Designing a Minibinder Against the Flagellar Assembly Factor FliW

How can a small protein hold a surface that mixes oily and charged side chains? This site offers a strand with backbone groups open to hydrogen bonding, hydrophobic residues on nearby helices, and a lysine-rich loop. A binder has to cover the nonpolar parts without stranding polar groups away from water.

The target is FliW from a Candidatus Pacearchaeota archaeon, possibly a single domain of it: MKVIGFNFNKVSIEKKTEDFKEIKVNAPSIDIRDIKQVKSPVFSMKEDVFEVKFTYSVKYLPDIAEVSLAGSMLLVVDQKVSKELAKEWKNKKVPAEQRLFILNIIVRKATLKAIELEDELNLPTHIHIPTIKEIKDQE

The starting binder has 69 residues: DVYLFALLFASKMPKEAQKKLDDFYDNPDTKKSVKVEFKLPNGSKFTIIAERPTDDGENVLRFKFQLTN

Co-folded model of the target and the binder:
Amino acid sequence: MKVIGFNFNKVSIEKKTEDFKEIKVNAPSIDIRDIKQVKSPVFSMKEDVFEVKFTYSVKYLPDIAEVSLAGSMLLVVDQKVSKELAKEWKNKKVPAEQRLFILNIIVRKATLKAIELEDELNLPTHIHIPTIKEIKDQE
Amino acid sequence: DVYLFALLFASKMPKEAQKKLDDFYDNPDTKKSVKVEFKLPNGSKFTIIAERPTDDGENVLRFKFQLTN
């Protein structure tokens, strides 16, 4: 199983108010919106290509800001996995191996993009970015 | 922070937590959401919320996760 494409088709950040005193960042929310078989870009008798549509969102409370990312990835899977993946998605299920693989790719790509947008609008990042610091004695 | 991503990808979830998630996955008609919490070795609490909401007229598979002390 491998990824042969990944694209964002929505990259959005909105600061809804400039006048705030307290801000809390929610944990990210990840949606797998659709999984469908698509035509292979290359002839293959043993592998199928699936498009996975997803979103990644971060909300800043109370109603201060929101990051909204949407996109898709192309997965190459063998025929056995292809059949299972199509069957499972009818019930909004993703087999465990594919689910972990998909989520890992989304998180890696979307976190980098979201942090860039958050920094651009001077919002605290939704994950901690480590700083260089001096090592201190334990007390 | 970095623990959130490592735990999402790691298979070190306690068996009780995994059983609740499996029940959610195995019963899509009757289990529309699940909340699972467990402690990490450092004492922090890791929370996973999985659900099948309707958003914009579509049924989706949603994951939310949080790390708290």

All structures and binding outcomes here come from computed models, not measurements. Each round mutates the binder and is compared with the incumbent, the best design so far.

Round 1. What does Asp1→Tyr/Asp56→Gln/Arg62→Gln/Phe63→Trp do? Asp1 hydrogen-bonds to the backbone of target His128, Asp56 grazes target Arg33, and Arg62 forms a salt bridge with target Asp31. Phe63 pairs its backbone with target Ile30 and rests against target Arg99 and Leu103. Result: predicted affinity decreases sharply, and no reliable complex emerges. Glutamine cannot supply arginine's charge, and tryptophan may be too bulky, but neither effect is isolated.

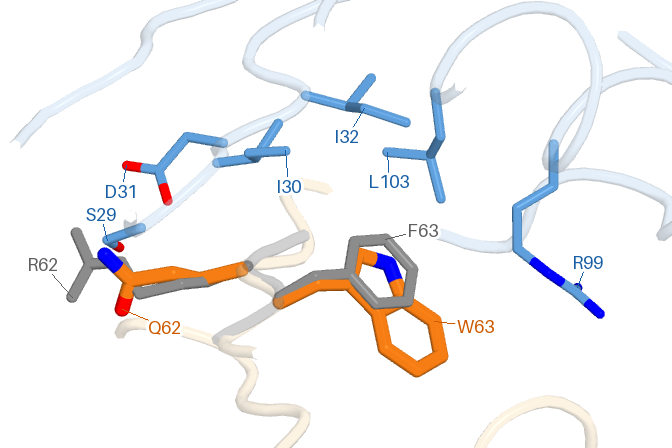
Phe63→Trp and Arg62→Gln laid onto the earlier pose near target Ile30, Asp31 and Leu103, with old side chains gray, new ones orange and target residues blue. Throughout, dashed lines are the polar contacts of just the one model drawn; only those that persist from model to model count as bonds in the text.

Round 2. How does Phe5→Asn/Leu8→Lys/Arg52→Tyr fare? Phe5 lies against target Val107, Leu8 brushes target Leu100, and Arg52 hydrogen-bonds to the backbone of target Asn91 and Lys92. Result: the variant is predicted to bind more weakly. Tyr52 keeps those bonds, but Asn5 leaves the target and Lys8 only skims target Asn104. Binder Tyr25 loses its hydrogen bond to target Arg99, which gains a salt bridge from binder Asp22. Reduced hydrophobic cover of the helix may contribute.

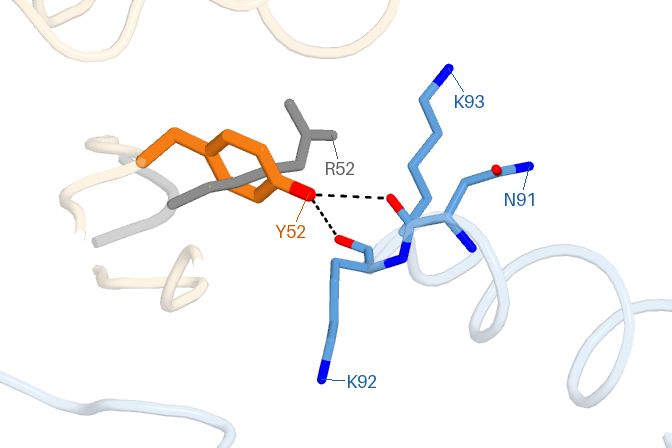
Arg52→Tyr beside target Asn91, Lys92 and Lys93.

Round 3. What follows from Tyr25→Trp/Asp26→Tyr/Pro28→His/Leu61→Tyr? Tyr25 leans on and hydrogen-bonds to target Arg99, Asp26 grazes target Lys93, and Pro28 meets target Asn91. Leu61 pairs its backbone with target Ile32 and nestles against that residue and Trp89. Result: the modelled interface deteriorates severely, leaving no dependable pose. Tyrosine may fit poorly in leucine's place, though the other mutations could share the blame.

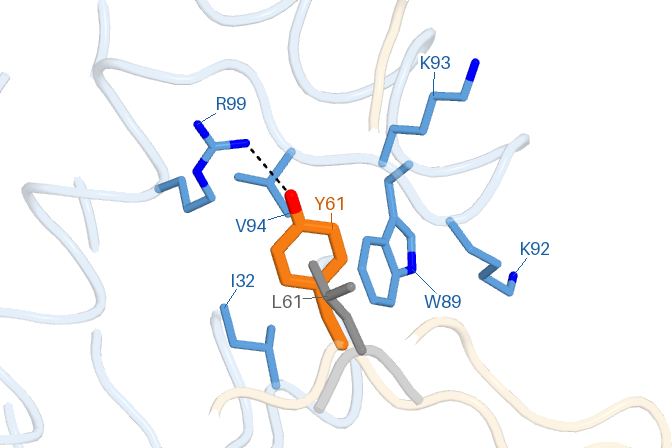
Leu61→Tyr among target Ile32, Trp89 and Val94.

Round 4. What about Leu4→Asn/Phe5→Pro/Tyr25→Trp/Asn59→Glu? Leu4 has no lasting contact, while Phe5, Tyr25 and Asn59 touch target Val107, Arg99 and Lys92, respectively. Result: predicted affinity increases, and this becomes the incumbent. Trp25 stays against Arg99 without the hydrogen bond, Glu59 stays against Lys92, Pro5 just reaches Val107, and Asn4 remains free. Binder Phe9 gains target Leu103 and binder Pro28 gains target Lys93, although binder Glu58 loses its salt bridge to target Arg33. A broader ring against arginine and an acid near lysine are both plausible benefits.

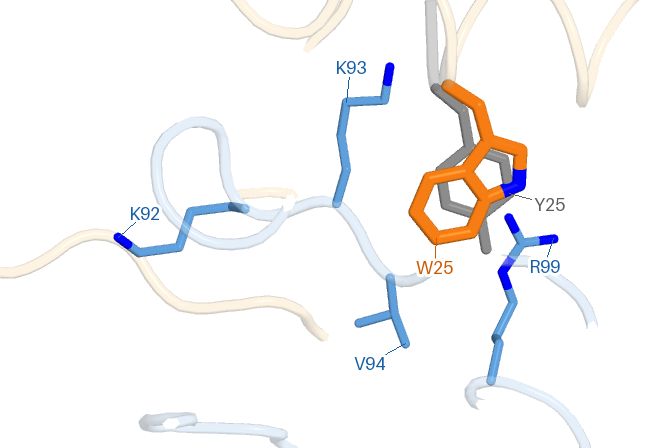
Tyr25→Trp near target Lys93 and Arg99.

Round 5. What comes of Asp55→Ser/Leu61→Phe? Asp55 forms a salt bridge with target Arg33 but also sits near the like charge of target Asp31. Leu61 contacts target Ile32 and Trp89. Result: the modelled interaction gets far weaker, with no credible docking. Serine removes the attraction along with the repulsion, and a rigid ring may again be a poor match at position 61.

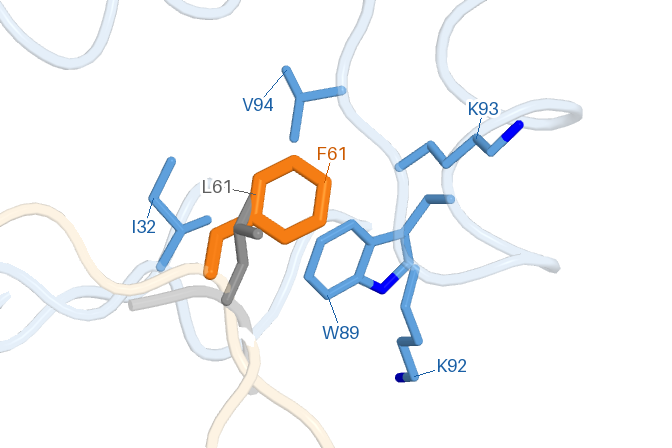
Leu61→Phe beside target Ile32 and Trp89.

Round 6. How does Pro28→Val/Arg52→Lys compare? Pro28 rests against target Asn91 and Lys93, and Arg52 hydrogen-bonds to the backbone of target Lys92. Result: the pair is expected to hurt. Val28 gives up proline's contacts and merely brushes target Arg99. Lys52 still touches Lys92 but bonds to the backbone of Asn91. Proline's ring may shape the binder loop to fit the target's.

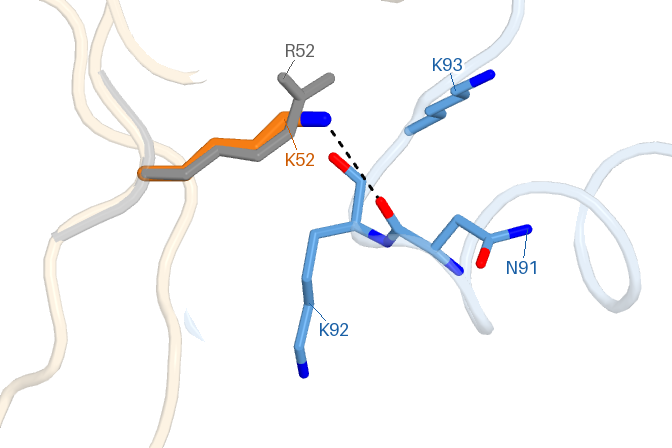
Arg52→Lys beside target Asn91 and Lys92.

Round 7. What is the effect of Tyr3→Glu/Phe63→Leu? Tyr3 skims target Ile127, while Phe63 pairs with target Ile30 and lies against target Leu103. Result: predicted affinity decreases. Leu63 preserves both interactions, but Glu3 makes no stable contact and binder Phe9 loses Leu103. Leucine may fill this hydrophobic patch less completely than phenylalanine.

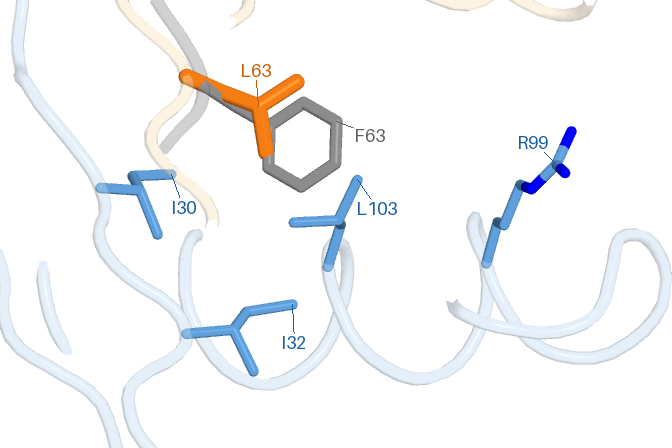
Phe63→Leu near target Ile30, Ile32 and Leu103.

Round 8. Where does Phe9→Gln/Pro28→Arg/Leu61→Ala/Arg62→Ala lead? Phe9 covers target Leu100 and Leu103, and Pro28 meets target Asn91 and Lys93. Leu61 touches target Ile32 and Trp89, and Arg62 bridges to target Asp31. Result: the variant is predicted to bind much more weakly, and its placement is uncertain. Stripping hydrophobic surface and a salt bridge while adding positive charge near lysines probably does damage in several places.

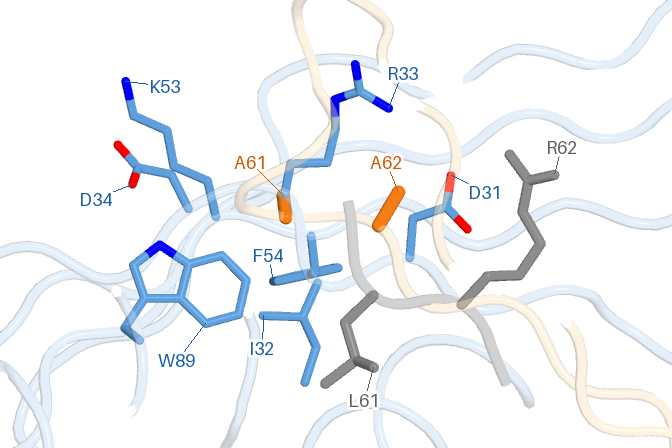
Leu61→Ala and Arg62→Ala laid onto the earlier pose near target Asp31, Ile32 and Trp89.

Round 9. What happens with Ala6→His/Pro28→Glu/Leu61→Met/Phe65→Leu? Ala6 grazes target Asn104, Pro28 and Leu61 hold the contacts just described, and Phe65 rests against target Ile30. Result: the modelled interface deteriorates, and the pose shifts. His6 and Glu28 make no lasting contact. Met61 keeps its pairing with target Ile32 but exchanges target Trp89 for Lys93, Val94 and Arg99. Leu65 retains Ile30 and adds a backbone hydrogen bond to target Pro28. Meanwhile binder Phe9 loses target Leu100, and binder Arg52 loses its bond to target Lys92. The new contacts apparently do not make up for the old fit.

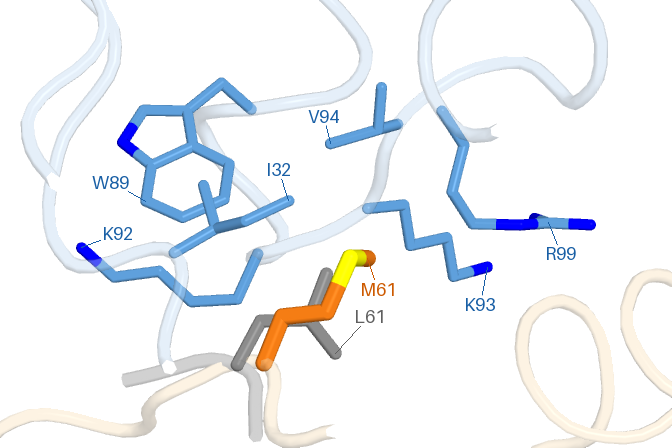
Leu61→Met among target Ile32, Trp89, Val94 and Arg99.

Round 10. How does Pro5→Arg/Phe9→Trp/Arg52→Glu/Glu59→Tyr turn out? Pro5 brushes target Val107, Phe9 covers target Leu100 and Leu103, and both Arg52 and Glu59 touch target Lys92. Result: predicted affinity decreases steeply, and the model finds no trustworthy arrangement. Glutamate cannot donate arginine's hydrogen bond to the target backbone, and the larger residues at 5 and 9 may crowd the helix.

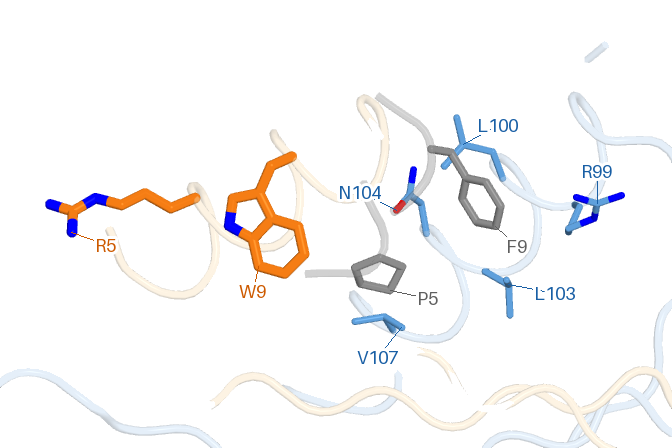
Phe9→Trp and Pro5→Arg laid onto the earlier pose near target Leu100, Leu103 and Val107.

Round 11. What does Tyr3→Arg/Glu59→Gln/Leu61→Glu/Phe63→Ile bring? Tyr3 skims target Ile127 and Glu59 touches target Lys92. Leu61 and Phe63 pair with the target strand and reach target Trp89 and Leu103, respectively. Result: the combination is expected to hurt badly, and no convincing pose remains. A charge in leucine's hydrophobic surroundings is a likely liability, perhaps compounded by losing the ring at 63.

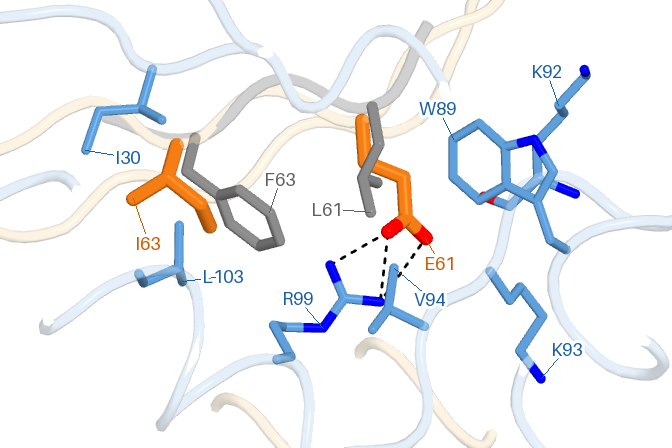
Leu61→Glu and Phe63→Ile near target Ile30, Trp89 and Leu103.

Round 12. What about Phe9→Val/Trp25→Tyr? Phe9 spans target Leu100 and Leu103, and Trp25 lies against target Arg99. Result: the modelled interaction gets weaker. Tyr25 recovers its hydrogen bond to Arg99, and binder Ala10 picks up Leu100, but Val9 only grazes Leu100. Ring surface may be worth more here than the restored bond, although the two mutations cannot be judged separately.

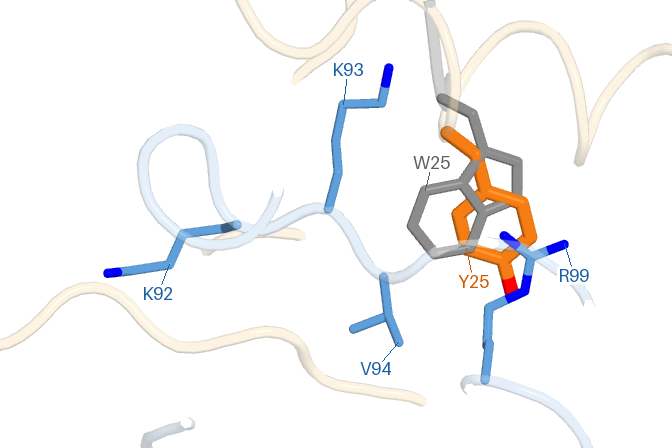
Trp25→Tyr near target Lys93 and Arg99.

Round 13. How does Ala6→Phe/Phe9→Leu/Phe63→Met perform? Ala6 brushes target Asn104, while Phe9 and Phe63 both touch target Leu103. Result: this binder is predicted to bind more weakly. Phe6 reaches target Ile30, Leu103, Asn104 and Val107, and Met63 keeps the strand pairing and Leu103, but Leu9 loses hold of the target. The added ring, though well connected, seems not to compensate for those removed.

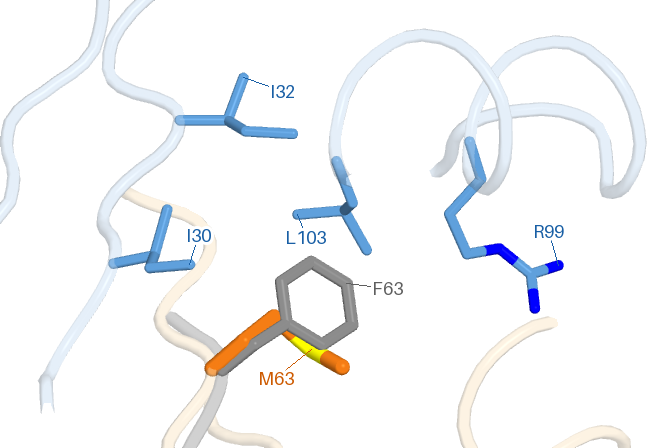
Phe63→Met near target Ile30, Ile32 and Leu103.

Round 14. What follows from Asp29→Lys/Val60→Ile? Asp29 has no stable contact, and Val60 touches target Arg33. Result: the modelled interface improves, giving a new incumbent. Ile60 reaches both Asp31 and Arg33 of the target, and Lys29 lightly touches target Asn91. Binder Asp55 no longer sits near Asp31, though binder Phe9 loses target Leu103. Fuller cover of the strand and less charge repulsion may explain the gain.

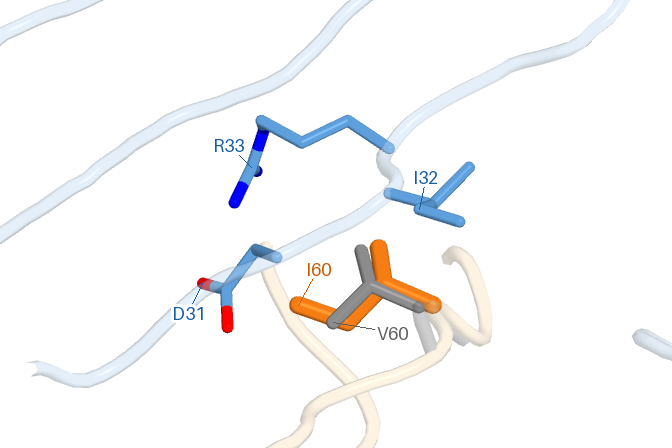
Val60→Ile beside target Asp31, Ile32 and Arg33.

Round 15. What is the effect of Leu8→Gln/Lys12→Asn/Ala50→Ile? Leu8 and Lys12 lie in a loop and Ala50 in the binder's second strand, all without persistent target contact. Result: the variant is predicted to bind more tightly and becomes the incumbent. The new residues also stay clear of the target, while contact with target Ile32 passes from binder Leu61 to Phe63. The contacts do not explain the gain, which might come from a change within the binder's fold.

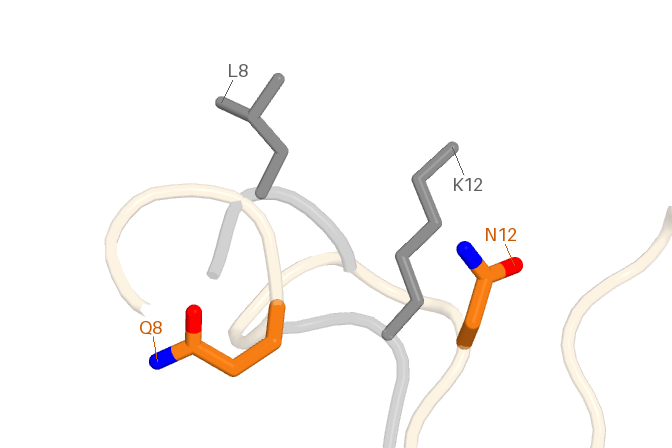
Leu8→Gln and Lys12→Asn, with the old binder laid onto the new pose and no target residue close enough to draw.

Round 16. What comes of Lys15→Pro/Asn42→Asp/Thr54→Asp? Lys15 is in the binder's first helix and the others are in loops, none with a lasting target contact. Result: predicted affinity is essentially unchanged, so the incumbent stays. The replacements make no stable contact either, which suggests that the interface is fairly indifferent to them.

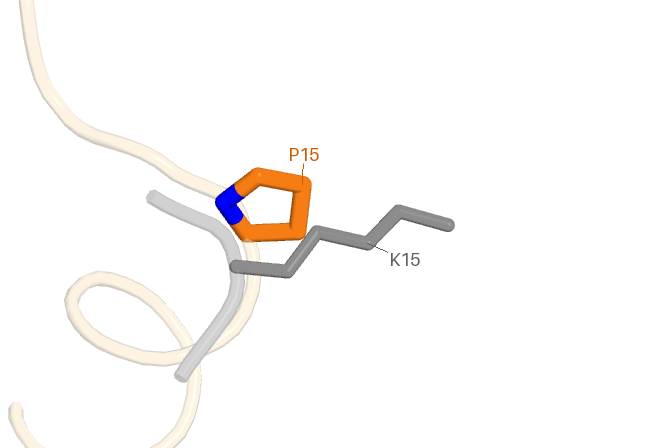
Lys15→Pro, with no target residue close enough to draw.

Round 17. How does Lys29→Tyr/Arg52→Lys/Arg62→Leu fare? Lys29 grazes target Asn91, Arg52 bonds to the backbone of target Lys92, and Arg62 bridges to target Asp31. Result: the modelled interaction gets much weaker, with no reliable pose. Lys52 allowed docking in round 6, so suspicion falls mainly on the lost salt bridge, which also accompanied the collapses in rounds 1 and 8. Tyr29 cannot be ruled out.

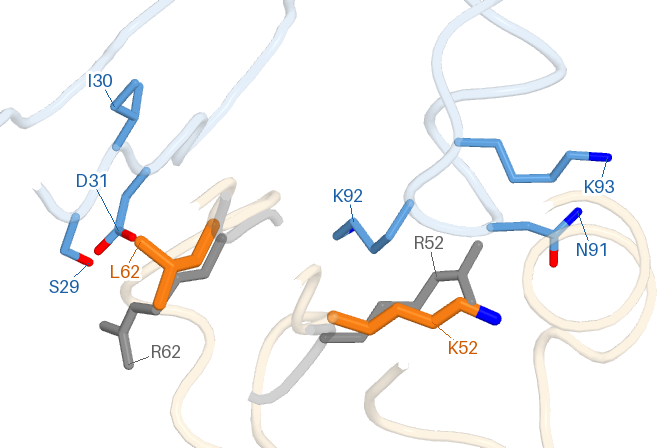
Arg62→Leu and Arg52→Lys laid onto the earlier pose near target Asp31, Asn91 and Lys92.

The best design is the incumbent from round 15, carrying Leu4→Asn/Phe5→Pro/Leu8→Gln/Lys12→Asn/Tyr25→Trp/Asp29→Lys/Ala50→Ile/Asn59→Glu/Val60→Ile. It is predicted to bind far more tightly than the start, with a confidently modelled interface.

Its sequence is: DVYNPALQFASNMPKEAQKKLDDFWDNPKTKKSVKVEFKLPNGSKFTIIIERPTDDGEEILRFKFQLTN

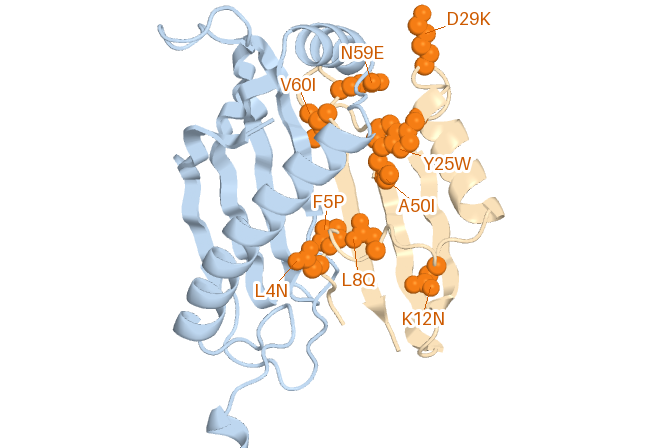
The whole final complex, with the target pale blue, the binder pale orange and side chains that differ from the start as orange spheres.

What does this target want from a binder? The predictions favor a strand that pairs with target Ile30 and Ile32 through the backbone of binder positions 63 and 61. Along it, they favor leucine at 61 against target Trp89, and phenylalanine at 63 and 65 toward target Leu103. Between these, Arg62 answers target Asp31 with an opposite charge, while nearby Ile60 covers target Asp31 and Arg33, and binder Asp55 bridges to Arg33.

Around that strand, the models favor binder Phe9 against target Leu100 and a broad ring such as Trp25 against target Arg99. The target's Asn91–Lys93 loop is met by compact Pro28, hydrogen-bonding Arg52 and acidic Glu59.

The predictions argue against removing the charge at 62, placing aromatic, tiny or charged residues at 61, and replacing Phe9, Pro28, Arg52 or Phe63. Every round changes several residues, so these preferences are inferred from combinations and not established one position at a time.